# A minibinder for acyl carrier protein, side chain by side chain

Our starting design was a 66-residue minibinder that laid two helices against acyl carrier protein from Lactobacillaceae. Every structure and binding effect described here was computed, and none was measured.

Starting binder: SMTGREKVIAAIEEPFRRSLYEYLQALRALKANVKSPEIAERVYQALLPYFRGRLDEFDYLLSLLQ

Target: MALSREQIYEKLECEVAKRFEVSKDKIEGDHDFVKEIGADSIDVVELVVEVEDEFDIEIPDEELDSLTTLNKVSDYVYEHQGK

Co-folded model of the target and the binder:
Amino acid sequence: MALSREQIYEKLECEVAKRFEVSKDKIEGDHDFVKEIGADSIDVVELVVEVEDEFDIEIPDEELDSLTTLNKVSDYVYEHQGK
Amino acid sequence: SMTGREKVIAAIEEPFRRSLYEYLQALRALKANVKSPEIAERVYQALLPYFRGRLDEFDYLLSLLQ
Repeated sequence: MALSREQIYEKLECEVAKRFEVSKDKIEGDHDFVKEIGADSIDVVELVVEVEDEFDIEIPDEELDSLTTLNKVSDYVYEHQGK
Repeated sequence: SMTGREKVIAAIEEPFRRSLYEYLQALRALKANVKSPEIAERVYQALLPYFRGRLDEFDYLLSLLQ
């Protein structure tokens, strides 16, 4: 059963808050992880791997540079979940 | 066009980005091929300081140019 876009966003928001050590109240879906949220690049790489594992997807290398915000990651997962 | 300083900064950022990609591929391979959680954790703990050290060095070099 596929998750809704909102369910995916909420799961990813929790993971972002945990990995980047930021309050969920301060997370904006259109904020850049590095430039605006202040995540370090290794934490972002680890988030990508966790997303691939959690949702059983593979994120192509050409997509990595564009997946810079919670909204963009959520959209990608929604479009590619369930194989 | 880019200034000379901007060209040096870009040249440092390229190997930094490549190192992050290498880390990503190492983590993908670890997840796909190592089923023992204990062994996977040991490998992860070896990988992380190596890549973190490279990140810190690039940040230091960039700070000298600013």

Picture the target site as a mostly helical surface with a hydrophobic ridge, I42, V45 and V49, surrounded by acidic residues. The binder's first helix followed that ridge. Its L20 rested on target S41 and V45, its L24 on V45, and its L27 on V49. Binder Y23 covered target I42, V45 and E46 and hydrogen-bonded to E46.

The same helix also reached the acidic border. Binder Y21 lay against target D61 and hydrogen-bonded to it, while binder K31 formed a salt bridge with target D53. Binder R28 paired with target E52 and D61 and hydrogen-bonded to the backbone of I59.

From the second helix, binder Y44 hydrogen-bonded to target E46, binder R52 formed a salt bridge with target D40, and both R52 and L55 leaned on the target's I42.

Each candidate carried one or two substitutions in the best binder so far, which we will call the working design.

## 1. L27H

The first substitution, L27H, was predicted to be severely damaging. In the first helix, leucine had covered target V49, but with histidine the binder could not be placed reliably. A polar ring was probably a poor partner for valine's hydrocarbon side chain.

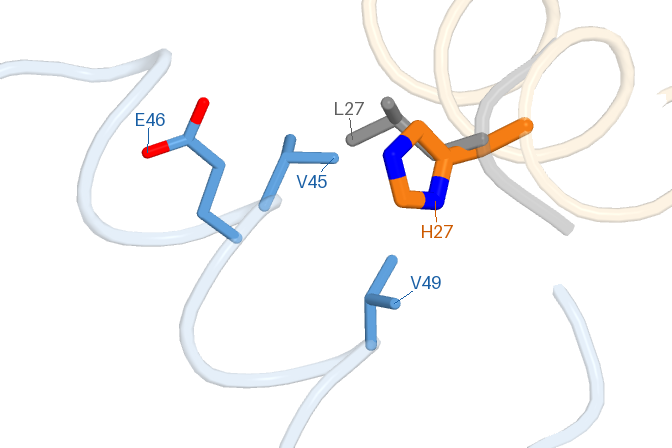
L27H is shown near target V45, E46 and V49, with the old side chain in gray, the new one in orange and the target's residues in blue. In every panel, a dashed line is a polar contact in that particular model; some don't hold up in repeat predictions, and the text doesn't count them.

## 2. L20S

Two turns earlier on that helix, L20S underperformed in silico. Leucine had sat against target S41 and V45, whereas serine only grazed them. Being short and polar, serine likely left exposed some of the surface that leucine had buried.

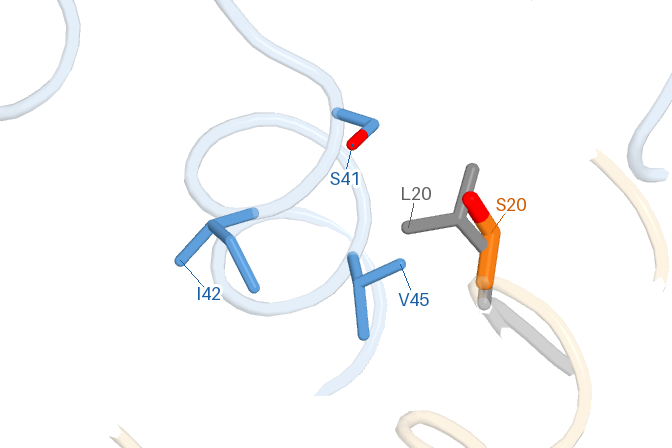
L20S appears beside target S41, I42 and V45.

## 3. L20P and Y44I

Combining L20P with Y44I gave a large predicted loss. Binder L20 had touched target S41 and V45, and binder Y44 had hydrogen-bonded to target E46. No dependable arrangement emerged for the new pair. Proline tends to disrupt a helix, and isoleucine has no hydroxyl to offer a carboxylate, so either or both could have been responsible.

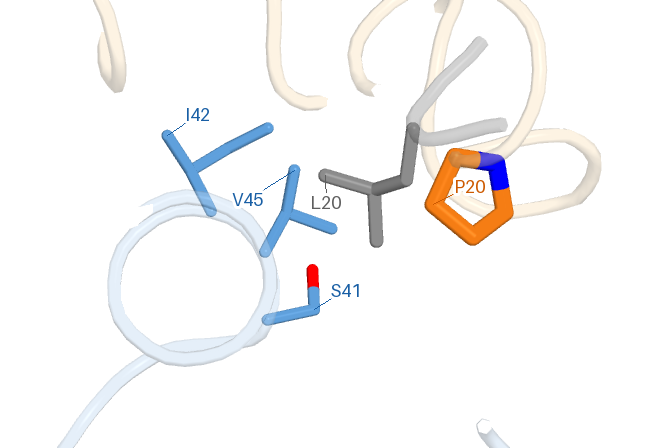
L20P is drawn with target S41, I42 and V45.

## 4. L55G

In the second helix, L55G was computed to be highly unfavorable. Leucine had rested on target I42, and without it the binder's position became uncertain. Glycine has no side chain to cover a hydrophobic surface and also loosens helices, so this candidate may have paid twice.

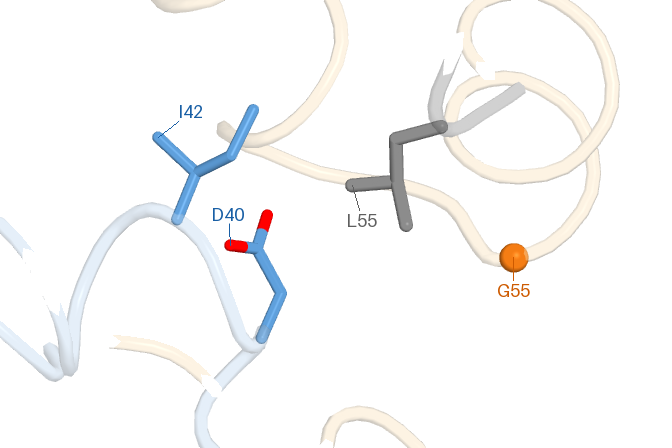
The L55G variant is laid onto the working design's pose, near target D40 and I42.

## 5. L27I

L27I was predicted to be harmful. Isoleucine still met target V49, as leucine had, and binder Y21 even added a contact with target L64, so the contacts did not explain the loss. One possibility was shape: isoleucine has the same atoms as leucine, but branches closer to the backbone and fills space differently.

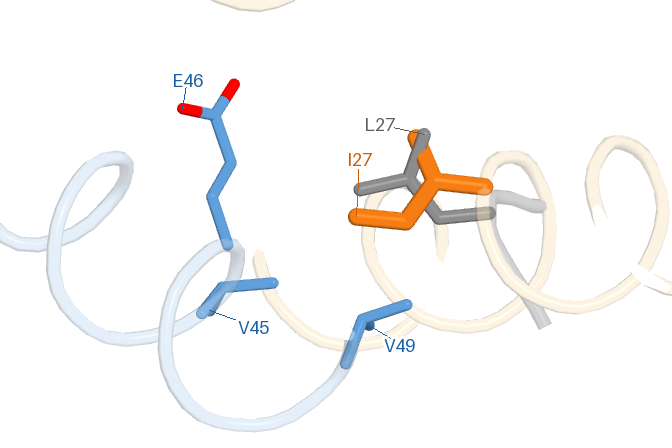
L27I is shown with target V45, E46 and V49.

## 6. L20S and Y23W

The candidate carrying L20S and Y23W underperformed badly in silico. The original residues had together covered target S41, I42, V45 and E46, but their replacements' contacts could not be assigned with confidence. Recall that L20S alone cost less. That suggested tryptophan added to the damage in this pairing, perhaps through its bulk or the loss of tyrosine's hydroxyl.

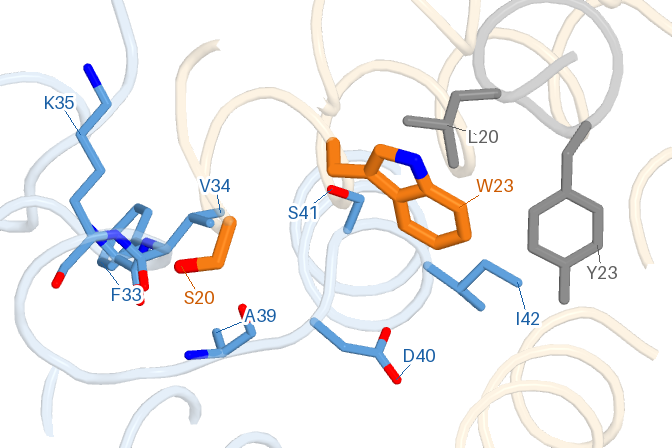
Y23W and L20S are overlaid on the working design's pose, with target residues including D40, S41 and I42.

## 7. K31F

K31F, toward the end of the first helix, brought a steep predicted loss. Lysine had lain along target D53 and formed a salt bridge with it, while the phenylalanine variant had no well-defined placement. The likely trouble was trading a complementary charge for a nonpolar ring beside an acidic surface.

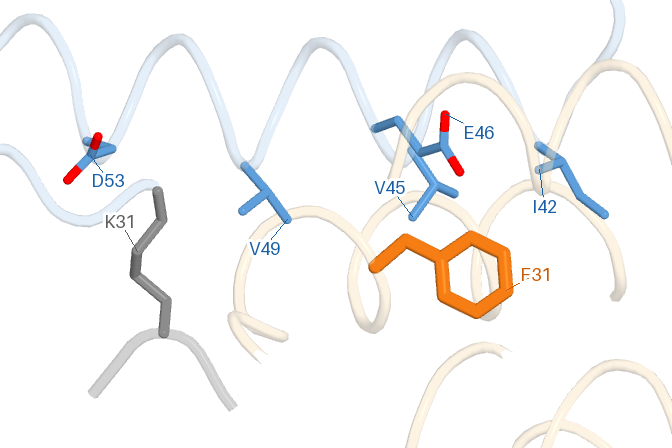
K31F is superimposed on the working design's pose, with target residues including E46, V49 and D53.

## 8. L27I and K31E

Together, L27I and K31E were predicted to be very harmful. These positions had engaged target V49 and D53, and the new complex was too uncertain to read. Since L27I alone had done less harm, the charge reversal seemed to contribute, plausibly because glutamate repelled the acidic patch that lysine had attracted.

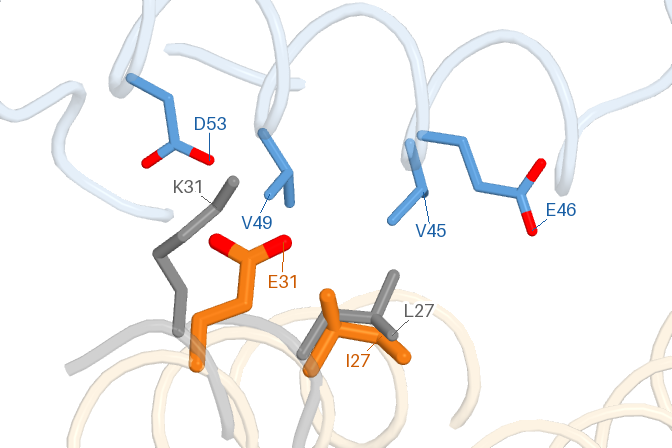
K31E and L27I appear with target V45, E46, V49 and D53.

## 9. Y23H

Y23H was computed to be strongly unfavorable. Tyrosine had done two jobs in the first helix, covering target I42 and V45 while hydrogen-bonding to E46. With histidine, no trustworthy binding geometry emerged. Histidine can form hydrogen bonds, but its smaller, more polar ring may have been unable to do both jobs at once.

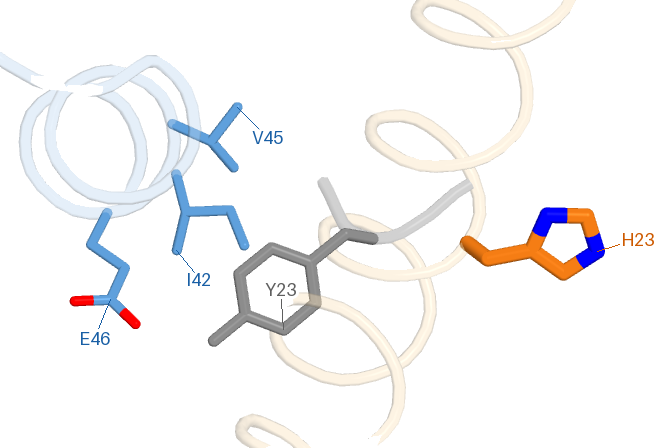
Y23H is laid onto the working design's pose beside target I42, V45 and E46.

## 10. Y23M

At the same position, Y23M produced a large predicted loss. We could not tell whether methionine kept any of tyrosine's contacts with target I42, V45 and E46, because the placement was unreliable. Methionine is hydrophobic but has neither ring nor hydroxyl. Taken with histidine, it suggested that this site favored tyrosine's combination of a broad surface and a polar tip.

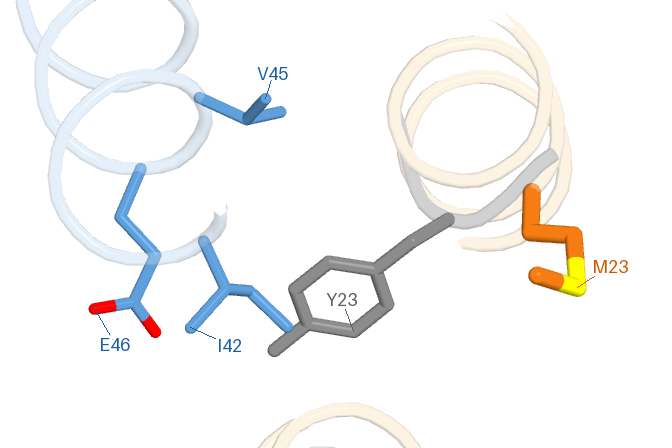
Y23M is drawn near target I42, V45 and E46.

## 11. Q25R

Q25R, also in the first helix, was predicted to be highly damaging. Glutamine had only brushed target D61, yet arginine left the binder without a convincing position. You might have expected a positive charge to suit a nearby aspartate, and the contacts offered no explanation for why it did not.

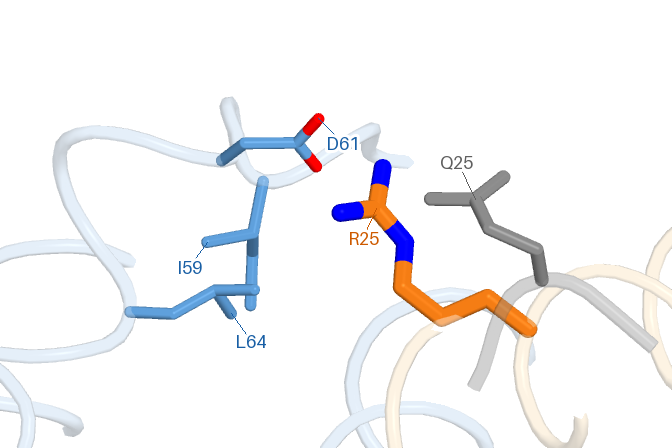
Q25R is overlaid on the working design's pose, with target I59, D61 and L64.

## 12. R52Q

R52Q, in the second helix, outperformed the starting design in silico. Arginine's salt bridge with target D40 became a hydrogen bond from glutamine, and the contact with target I42 remained. Binder L48 now reached I42 as well. Perhaps the shorter side chain let this helix settle more snugly on the ridge while still giving D40 a polar partner. This candidate became the working design.

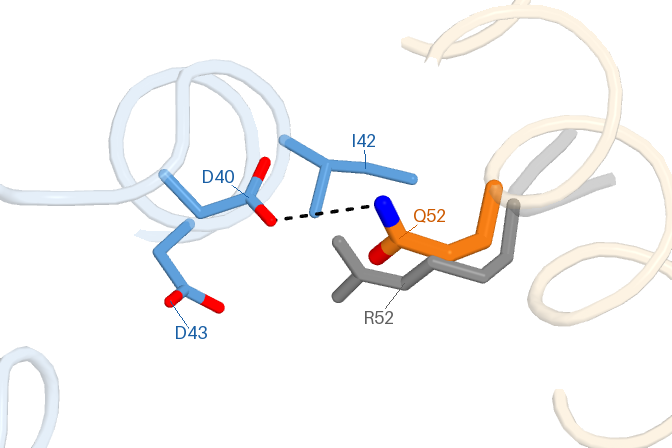
R52Q is shown beside target D40, I42 and D43.

## 13. L20V and Y23E

On that new background, L20V with Y23E was computed to be very unfavorable. Leucine and tyrosine had covered the ridge around target V45, and the altered binder could not be positioned with any certainty. Valine shortened one side chain, while glutamate replaced a hydrogen-bond partner of target E46 with a like charge. Both were plausible costs, but neither was tested alone.

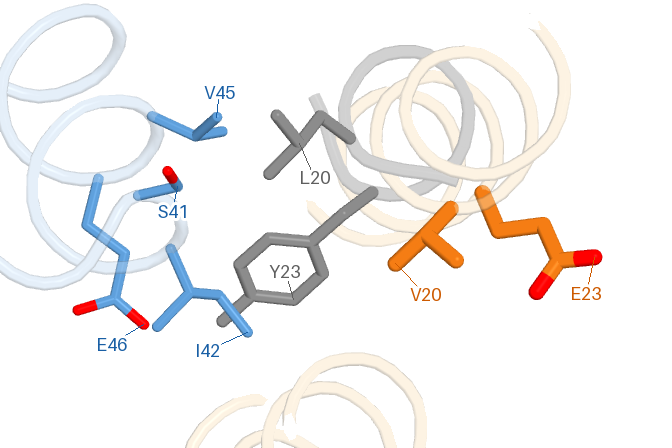
Y23E and L20V are superimposed on the working design's pose, near target S41, I42, V45 and E46.

## 14. F16K and Y21I

Two substitutions in the first helix, F16K and Y21I, gave a predicted gain. Binder position 16 only skimmed target S41, before and after. In the working design, Y21 had touched target D61 and L64, and isoleucine kept just the D61 contact.

Those contacts did not account for the improvement. Lysine may have suited an exposed spot near an acidic protein better than phenylalanine did, but we could not divide the credit. Both substitutions joined R52Q in the working design.

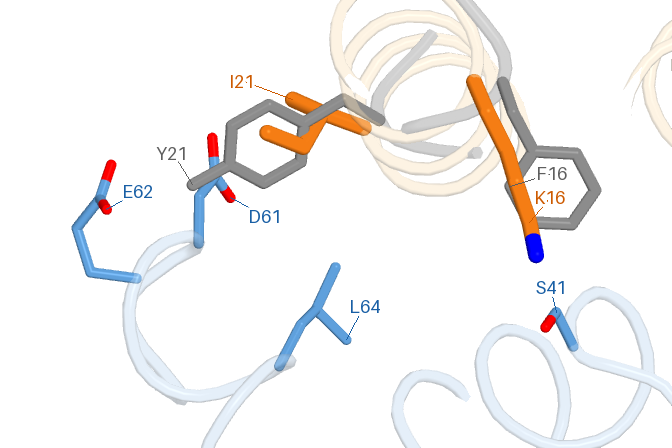
Y21I and F16K appear with target S41, D61, E62 and L64.

## 15. L55V

Back in the second helix, L55V was predicted to be advantageous. Valine kept leucine's contact with target I42, and binder L20 now reached that residue too. Compare glycine, which had removed the side chain altogether. Valine may have retained enough hydrophobic surface while making room for a closer fit, and it was carried forward in the working design.

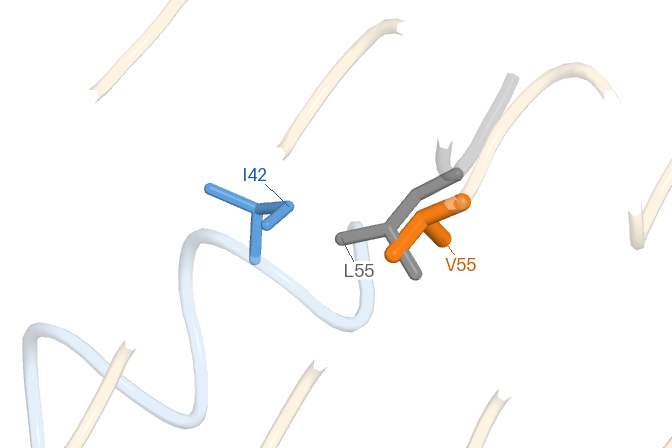
L55V is drawn next to target I42.

## 16. Q52Y

Q52Y underperformed in silico by a wide margin. Glutamine had hydrogen-bonded to target D40 and rested on I42, whereas tyrosine yielded no reliable picture of the complex. Its large, rigid ring may have crowded this corner, which would fit with glutamine also having outperformed the longer arginine.

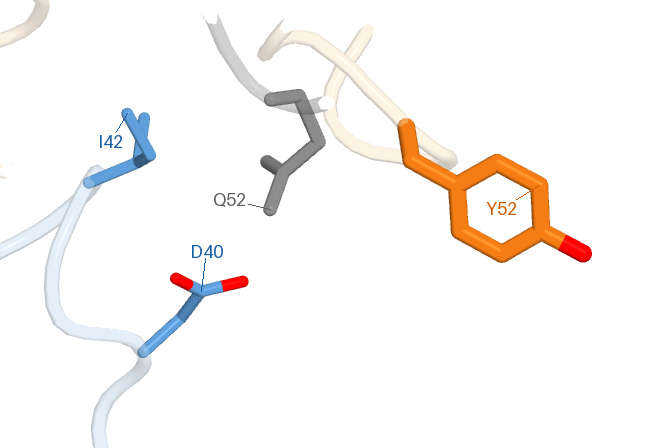
Q52Y is laid onto the working design's pose, beside target D40 and I42.

## 17. R17K and I39E

The pair R17K and I39E was predicted to be tolerated, with essentially no change. By this stage, binder R17 in the first helix formed a salt bridge with target D65. Lysine preserved that bridge and also lay against D65. Binder position 39, in the second helix, had no consistent target contact with either side chain. Conserving the charge pair probably explained the even result, and the working design stayed as it was.

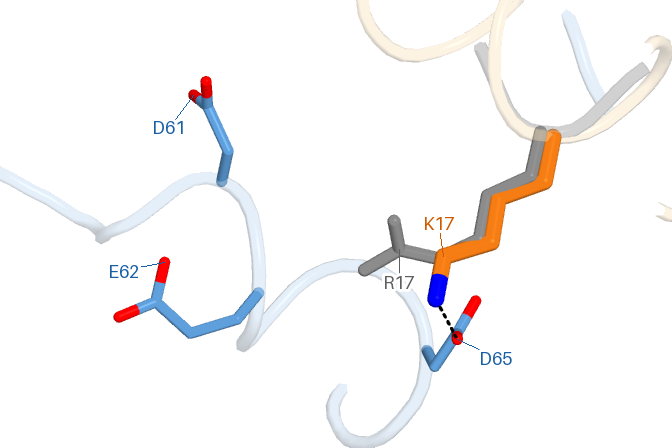
R17K is shown with target D61, E62 and D65.

## 18. R17K and G53R

Pairing R17K with G53R was predicted to be harmless, leaving the candidate about level with the working design. Lysine again touched target D65 and kept the salt bridge. At binder position 53, in the second helix, neither glycine nor arginine made lasting contact with the target, so the added charge apparently went unused. Neither substitution was kept.

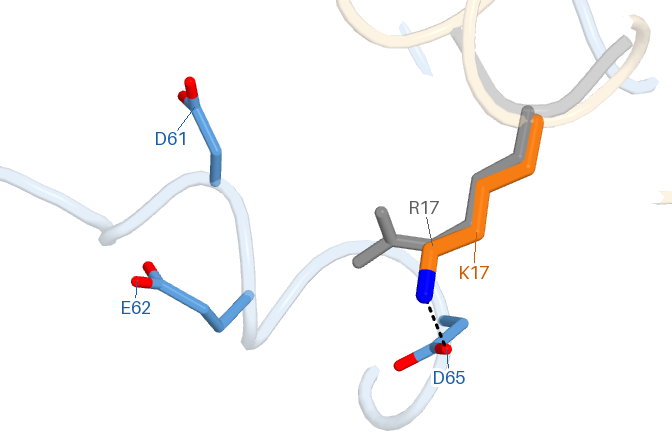
This candidate's R17K appears near target D61, E62 and D65.

## 19. V55W

V55W was computed to be unfavorable. Valine had touched only target I42, while tryptophan touched S41 and I42 and hydrogen-bonded to D40. Notice that the contacts alone would have pointed us the other way. The large ring may have disturbed the close fit that valine allowed, and valine stayed.

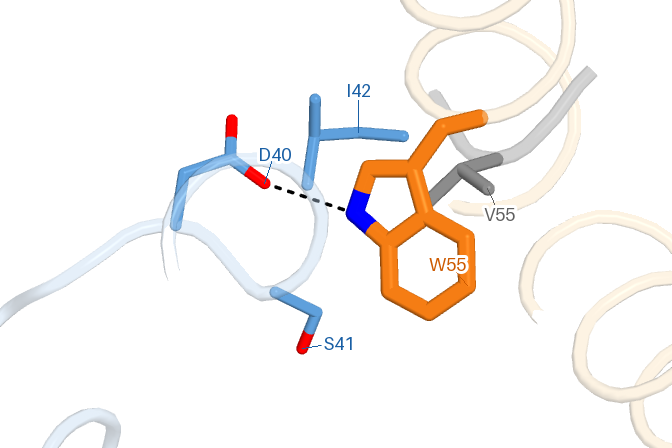
V55W is drawn with target D40, S41 and I42.

## The final design and what this target wanted

The best design was candidate 15, which carried F16K, Y21I, R52Q and L55V. It far outperformed the starting design in silico, and its interface was predicted with confidence.

Final binder: SMTGREKVIAAIEEPKRRSLIEYLQALRALKANVKSPEIAERVYQALLPYFQGRVDEFDYLLSLLQ

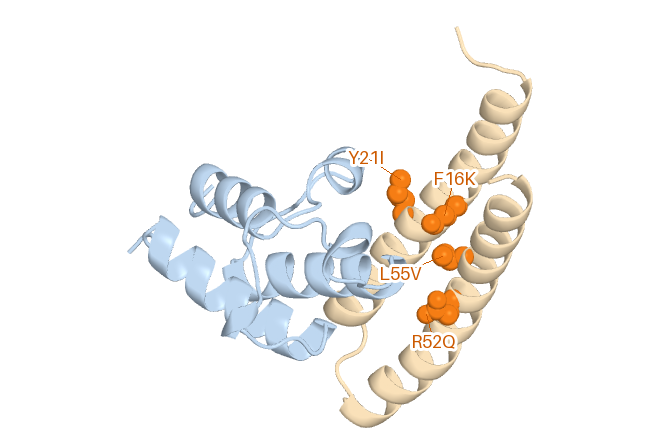
The whole final complex is shown with the target in pale blue, the binder in pale orange and the side chains that differ from the start as orange spheres.

So what should we take away? Over the target's ridge of I42, V45 and V49, the predictions favored well-fitted hydrophobic side chains. Leucine was preferred at binder positions 20 and 27, with L24, never varied, between them. Position 23 favored tyrosine, which both covered the ridge and hydrogen-bonded to target E46. Binder Y44 shared that glutamate, though its contribution was never isolated.

Along the acidic border, the predictions favored positive charges with specific partners. In the final model, binder R17 paired with target D65, and lysine appeared to serve about as well. Binder R28, also never varied, held target E52, D61 and the I59 backbone. Binder K31 now paired with target E50 in place of D53 and touched V49. Target D61 also received a hydrogen bond from binder Q25 and a contact from binder I21. Near target D40 and I42, modest size did best, with a polar glutamine at binder position 52 and a compact, hydrophobic valine at 55.

The predictions argued against polar replacements for the binder's L20 and L27, giving up Y23 or the positive charge at 31, and placing arginine at 25. They also disfavored large aromatic rings at 52 or 55, and glycine at 55. What they favored throughout was a close-fitting hydrophobic center, edged by polar and positive side chains that could reach the target's carboxylates.